# Substitutions in a nanobody designed against glutathione S-transferase 1-like

Target, glutathione S-transferase 1-like from Ditrysia: MGAGGSKTVITSTLKHCTLWKADRCPACRAVMMALDAMNLSITEIDINMDKGEHRTPEMAVMNPIQTLPIFKDRELVLCDSHAINTYLASRYNNCGQLLPVDPGGRAIVDQLLHFNSGVLCPLYRSAAYPIMHENCNFVMPQQVSGIQSAYSDLECMLVGRTWLGGSWPTLADISIAATVSTLHILVPIDKSKYPRLSSWLYRMSEELFYITANKKGLGEFSRRIDSGCVCDEKEFKCPRTSIGRRLGAVTSETENK

Starting nanobody (VHH): QVQLQESGGGLVQAGGSLRLSCTYSGQIYKNSLIGWFRQAPGKERETVATIPLGISGSQYADAVKGRFTISRDNAKDTVYLEMNSLKPEDTAVYYCASTPGGYRARDFTNWGQGTQVTVSS

Computed backbone of the complex, before any changes:
Amino acid sequence: MGAGGSKTVITSTLKHCTLWKADRCPACRAVMMALDAMNLSITEIDINMDKGEHRTPEMAVMNPIQTLPIFKDRELVLCDSHAINTYLASRYNNCGQLLPVDPGGRAIVDQLLHFNSGVLCPLYRSAAYPIMHENCNFVMPQQVSGIQSAYSDLECMLVGRTWLGGSWPTLADISIAATVSTLHILVPIDKSKYPRLSSWLYRMSEELFYITANKKGLGEFSRRIDSGCVCDEKEFKCPRTSIGRRLGAVTSETENK
Amino acid sequence: QVQLQESGGGLVQAGGSLRLSCTYSGQIYKNSLIGWFRQAPGKERETVATIPLGISGSQYADAVKGRFTISRDNAKDTVYLEMNSLKPEDTAVYYCASTPGGYRARDFTNWGQGTQVTVSS
């Protein structure tokens, strides 16, 4: 007799929740990964950022800053991925494994989320925006140095740890993986200098929620970076491969393991 | 609801090894947590190890760290407890339990019948 003779996998559907998102946006992917890890299904609306759909008057009513992601649960509207994820975990996942209920564990996750918002996300925006919207086809050396300094910080935080947040991946691991996997495309993680960070990202890349919710959007980001340099002429400006991008693509980093 | 069945208990000499299996069936969420617990006679039930079904990672009680390993095989709907370097104080009835999963579940509410582990000196 097999006690496991029949099994039904159930996803919790939240009918009054909506997420407006773009897959190439790391903050959006952090929410999408968290939803998958919490086994939550909500309505997701794809927003074309290249057509400016995130900047319409209708979207501005919900989010005056006109950023993605935007999340709505009945009358509640949230516009920050970390706020969205901690709300979802608290409201719909009873905090679960992803957000500790004890004050110490919660504080560790909170401080890591602040590192993501205060250090990693600004580095991402500074490096990516000129490539996507201006006549720049490489990551500036100062931006490379800043990103590598943040990799060094994360390397130190991983001493004696398998996951940033604890015994298993937390919301901090999810959010930082979304940002770091995107930074890795711009400035590849040197495995010899940052072995713990490289191994951690590889472990994150093996998670089902990462495969389901992060991998496609990383591909879209990579293609956008490759095609997003705006040049008024077809002149060769600077190879994007000279600083960070070519090294990652040629050397087969975490995504190719 | 989920149903849990333990197996693999028995008598073993101190320093020996034993592998427990917990097969689960019925309705299960991928965000469920499976745990091994034990209860010696006259003592309270205590957590031994826990493992999520849908993400990586595991957690252990201090008394078993380095000696016990919890693992899962989702294709076989089975969670294992590899017990090495067994000591007489590991003698107990070992239970497998799960959280119900979903968005409201955090307590272990579904329990197996238990399997006896006896470690002789």

In the starting complex, nanobody CDR1 formed backbone hydrogen bonds with a target strand at Thr8 and Ile10, while its Lys30 made a salt bridge with target Asp36. CDR2 lay against an aromatic patch comprising target Trp163, Trp168 and Phe209, bordered by Glu207. In CDR3, Tyr103 rested on target Ser12, Leu14 and Tyr92.

All structures and outcomes here were computed, and none was tested experimentally. Residues are numbered sequentially along each chain, not by an antibody scheme. Each mutant was compared with the parent sequence, meaning the best design up to that point.

## Glycine 102 to aspartate

Substituting glycine 102 to aspartate in CDR3 strengthened predicted binding, and this mutant became the parent sequence. Gly102 had grazed target Ser12 and Asn93, whereas Asp102 brushed only Asn93. These marginal contacts did not explain the gain, although replacing glycine may have steadied the loop.

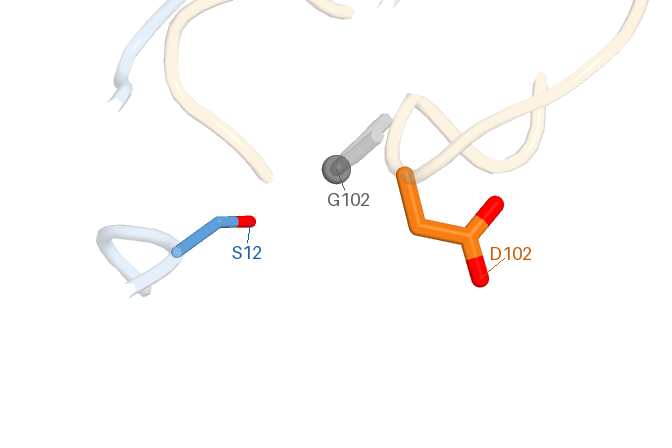
Glycine 102 to aspartate near target Ser12, with the old residue in gray, the new in orange and the target in blue. The close-ups each come from a single predicted structure, whose polar contacts are dashed; only those that persist from model to model count as bonds in the text.

## Proline 52 to valine

The CDR2 mutant proline 52 to valine ranked far lower and was discarded. Pro52 had rested against target Trp168, but with valine the nanobody could not be placed reliably. Since both residues are nonpolar, the loss may have reflected the shape or backbone restraint of the proline ring.

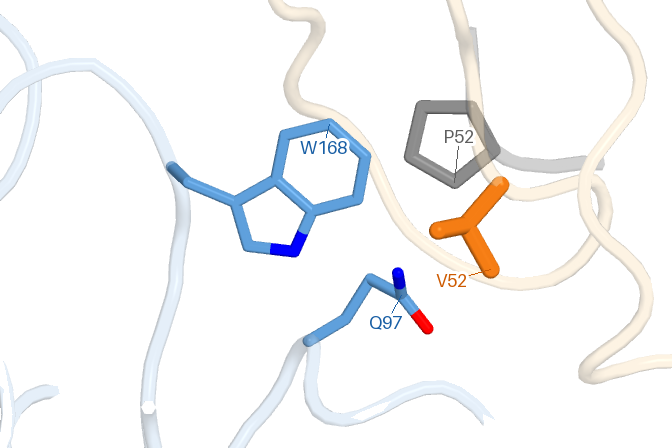
Proline 52 to valine, with target Gln97 and Trp168.

## Serine 58 to methionine

Predicted affinity decreased sharply on changing serine 58 to methionine in CDR2, so serine stayed. Ser58 had made only glancing contact with target Ser167 and Trp168, and the mutant gave no dependable bound structure. A long side chain may have been hard to accommodate beside this target loop.

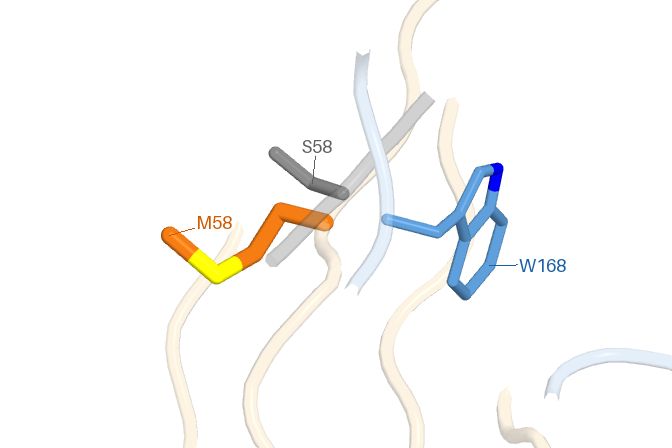
Serine 58 to methionine beside target Trp168.

## Serine 58 to threonine

The substitution of serine 58 to threonine ranked worse and was not kept. Both residues skimmed target Ser167 and Trp168, so the contacts did not reveal why an added methyl group was unfavorable in this parent sequence.

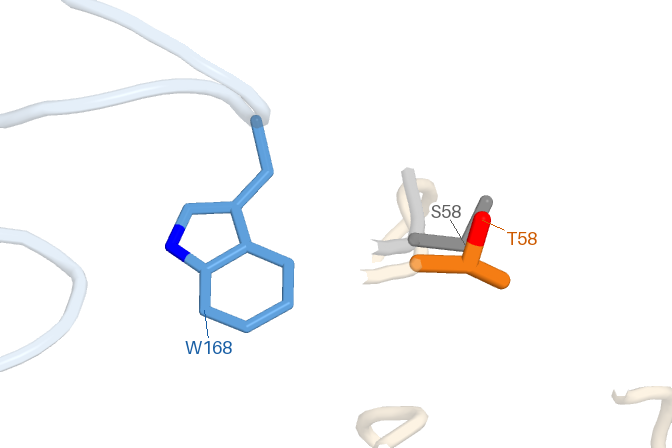
Serine 58 to threonine beside target Trp168.

## Glycine 26 to threonine and serine 56 to arginine

Combining glycine 26 to threonine in CDR1 with serine 56 to arginine in CDR2 made predicted binding much weaker, and both were dropped. Gly26 had formed backbone hydrogen bonds with target Ser6 and Thr8, while Ser56 had touched target Trp163 and hydrogen-bonded to Glu207. The mutant's placement was uncertain. Threonine may have distorted the backbone pairing, or arginine may have been too bulky despite its complementary charge, but the effects could not be separated.

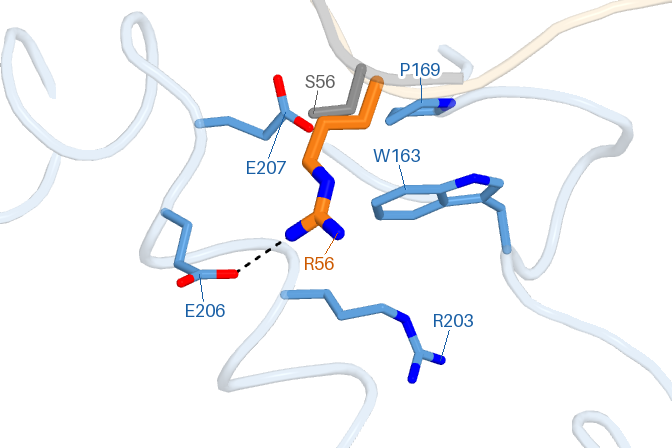
Serine 56 to arginine, with target Trp163, Pro169, Arg203, Glu206 and Glu207.

## Glutamine 27 to isoleucine and glutamine 59 to valine

The mutant carrying glutamine 27 to isoleucine in CDR1 and glutamine 59 to valine in CDR2 ranked far worse, leaving the parent sequence unchanged. Gln27 had lain against target Ile10, and Gln59 against target Ser167 and Trp168. No reliable complex emerged for the mutant. The shorter, β-branched side chains may have lacked glutamine's reach, though neither substitution could be blamed individually.

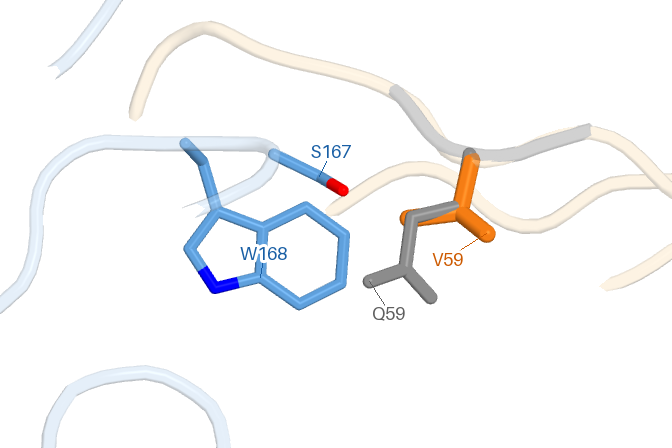
Glutamine 59 to valine, with target Ser167 and Trp168.

## Glycine 54 to asparagine

Changing glycine 54 to asparagine in CDR2 increased predicted affinity, and the substitution was carried forward. Gly54 had made no consistent target contact, whereas Asn54 hydrogen-bonded to the backbone of Ala37 in a target helix. Nanobody Asn31 also gained a hydrogen bond to target Asn39. Carbonyls near the end of a helix often lack partners, so the new amide probably supplied a useful donor.

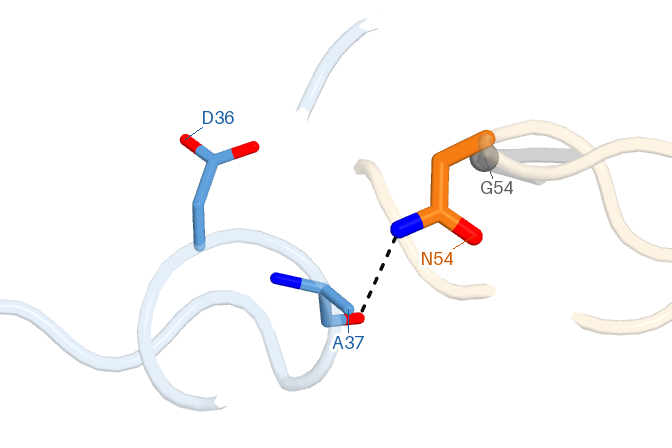
Glycine 54 to asparagine, with target Asp36 and Ala37.

## Serine 58 to threonine alongside Asn54

In the new parent sequence, serine 58 to threonine ranked about the same and was not adopted. Ser58 now had a backbone hydrogen bond with target Ser167, while Thr58 only grazed target Ser167 and Trp168. Other contacts shifted: nanobody Leu33 and Ile55 lost contact with target Trp168, but Ile55 reached target Ala37, and nanobody Lys30 gained a backbone hydrogen bond with target Ile10. Such gains and losses may have balanced, making threonine's effect dependent on the surrounding sequence.

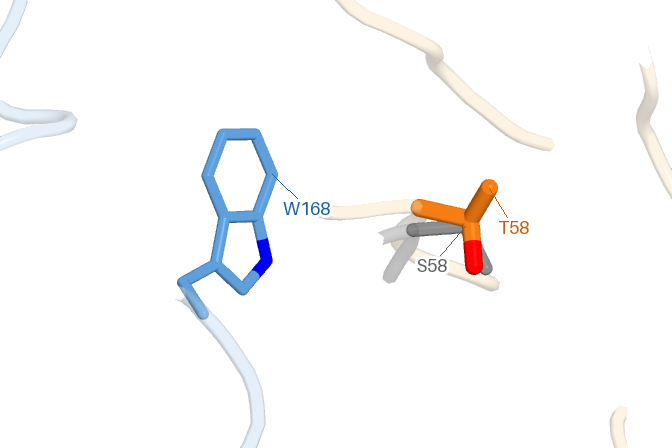
Serine 58 to threonine, shown with target Trp168.

## Glycine 57 to phenylalanine

Predicted binding was far weaker after substituting glycine 57 to phenylalanine in CDR2, and glycine was retained. Gly57 had lightly touched target Trp163, Ser167 and Trp168, but the mutant had no trustworthy binding geometry. Despite the aromatic neighbors, there may have been no room for another ring, or the loop may have needed glycine's flexibility.

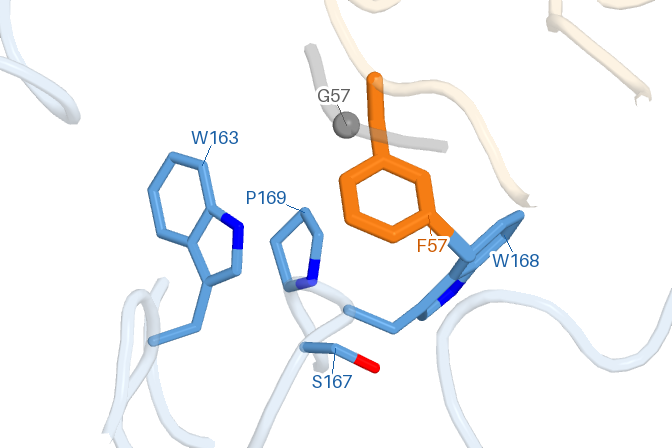
Glycine 57 to phenylalanine, with target Trp163, Ser167, Trp168 and Pro169.

## Isoleucine 55 to methionine and arginine 106 to lysine

Together, isoleucine 55 to methionine in CDR2 and arginine 106 to lysine in CDR3 ranked higher, and both entered the parent sequence. Ile55 had contacted target Trp168 and Phe209, whereas Met55 settled against target Leu98, Pro169 and Phe209. Arg106 had touched target Cys95, but Lys106 found no lasting partner.

Nanobody Lys30 and Gly57 gained hydrogen bonds through their backbones to target Ile10 and Gln97, respectively, and nanobody Ser56 reached target Pro169. Meanwhile, nanobody Leu33 and Pro52 lost contact with target Trp168, as did Gln59 with target Ser167. Flexible methionine plausibly fitted the hydrophobic patch better, but neither substitution was tested alone.

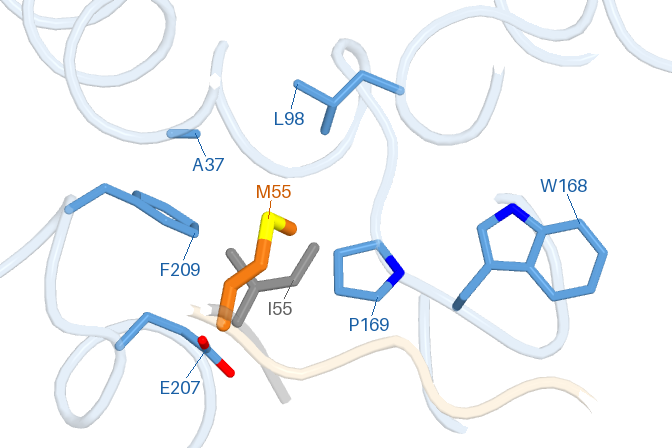
Isoleucine 55 to methionine, with target Ala37, Leu98, Trp168, Pro169, Glu207 and Phe209.

## Tyrosine 29 to phenylalanine

The CDR1 mutant tyrosine 29 to phenylalanine ranked lower and was set aside. Both rings lay against target Ile10, so direct contacts did not explain the hydroxyl's value. The cost may have been indirect: the hydrogen bonds from nanobody Lys30 to target Ile10 and from nanobody Gly57 to target Gln97 disappeared, although some new packing formed elsewhere.

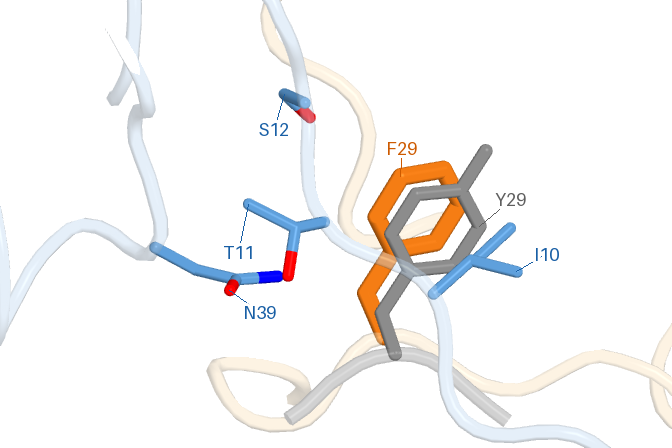
Tyrosine 29 to phenylalanine, with target Ile10, Thr11, Ser12 and Asn39.

## Serine 56 to proline

Substituting serine 56 to proline caused a large decrease in predicted affinity, and the parent sequence stood. Pro56 kept serine's contacts with target Trp163 and Pro169, but merely rested against Glu207, to which serine had hydrogen-bonded through both backbone and side chain. Proline has neither a backbone NH nor a hydroxyl, so the loss of these donors was a likely cause.

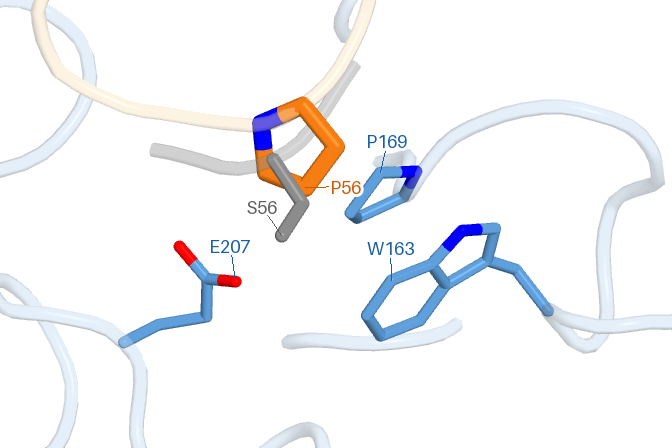
Serine 56 to proline, with target Trp163, Pro169 and Glu207.

## Methionine 55 to phenylalanine

With methionine 55 changed to phenylalanine, predicted binding was weaker, so methionine remained. Phe55 preserved the contacts with target Leu98, Pro169 and Phe209 and added Trp168, while nanobody Asn31 and Leu33 gained contacts with target Gln97. However, nanobody Lys30, Ser56 and Gly57 lost their respective interactions with target Ile10, Pro169 and Gln97. The rigid ring may have shifted the loops enough to outweigh its extra packing.

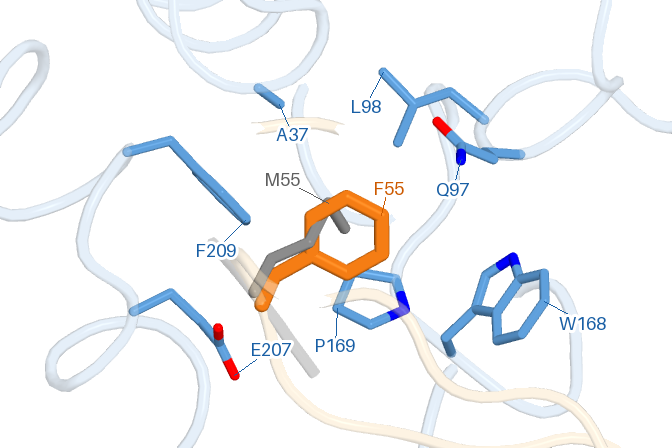
Methionine 55 to phenylalanine, with target residues including Leu98, Trp168, Pro169 and Phe209.

## Isoleucine 28 to valine

Shortening isoleucine 28 to valine in CDR1 left predicted affinity essentially unchanged, and isoleucine was kept. Val28 maintained the backbone hydrogen bonds with target Thr8 and Ile10 and added contact with target Lys7. This position probably contributed mainly through its backbone, which either β-branched residue could support.

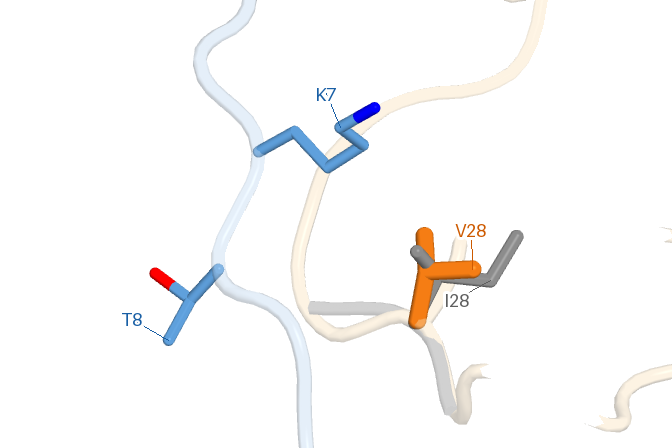
Isoleucine 28 to valine, with target Lys7 and Thr8.

## The final design

The best design overall was: QVQLQESGGGLVQAGGSLRLSCTYSGQIYKNSLIGWFRQAPGKERETVATIPLNMSGSQYADAVKGRFTISRDNAKDTVYLEMNSLKPEDTAVYYCASTPGDYRAKDFTNWGQGTQVTVSS

It carried glycine 54 to asparagine, isoleucine 55 to methionine, glycine 102 to aspartate and arginine 106 to lysine. It ranked far higher than the starting nanobody, and its interface was predicted with moderate confidence.

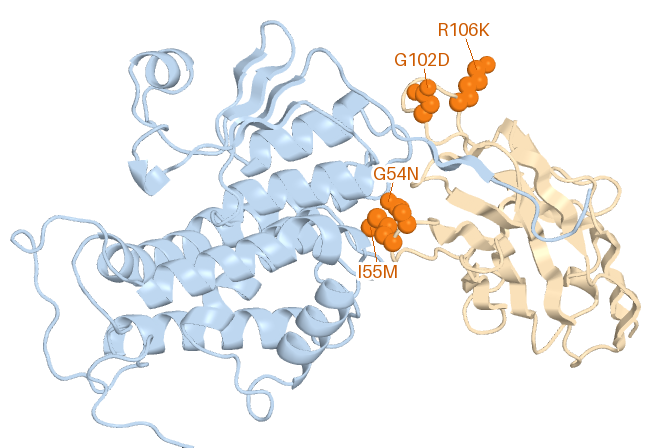
The final complex, with the target in pale blue, the nanobody in pale orange and side chains that differ from the start as orange spheres.

## What the predictions favored

The predictions favored a CDR1 whose backbone paired with target Ser6, Thr8 and Ile10 through Gly26, Ile28 and Lys30. Position 28 accepted valine, while position 29 preferred tyrosine to phenylalanine. Salt bridges from nanobody Lys30 and Asp77 to target Asp36 and Lys7, respectively, also supported the modelled interface, as did nanobody Asn31 and Tyr103, though none of these residues was varied.

In CDR2, the favored pattern was proline at 52, a hydrogen-bonding amide at 54, a flexible hydrophobic side chain at 55 and a small donor for target Glu207 at 56, followed by glycine and serine. Methionine at 55 outranked phenylalanine, but its advantage over isoleucine was seen only together with Lys106. In CDR3, aspartate was preferred to glycine at 102 for no clear structural reason.

The predictions argued against bulky residues at 57 or 58, valine at 52, proline at 56, and the pairs Thr26 with Arg56 and Ile27 with Val59. Although the target presented an aromatic patch, they favored a compact, hydrogen-bonded CDR2 over one with added aromatic bulk.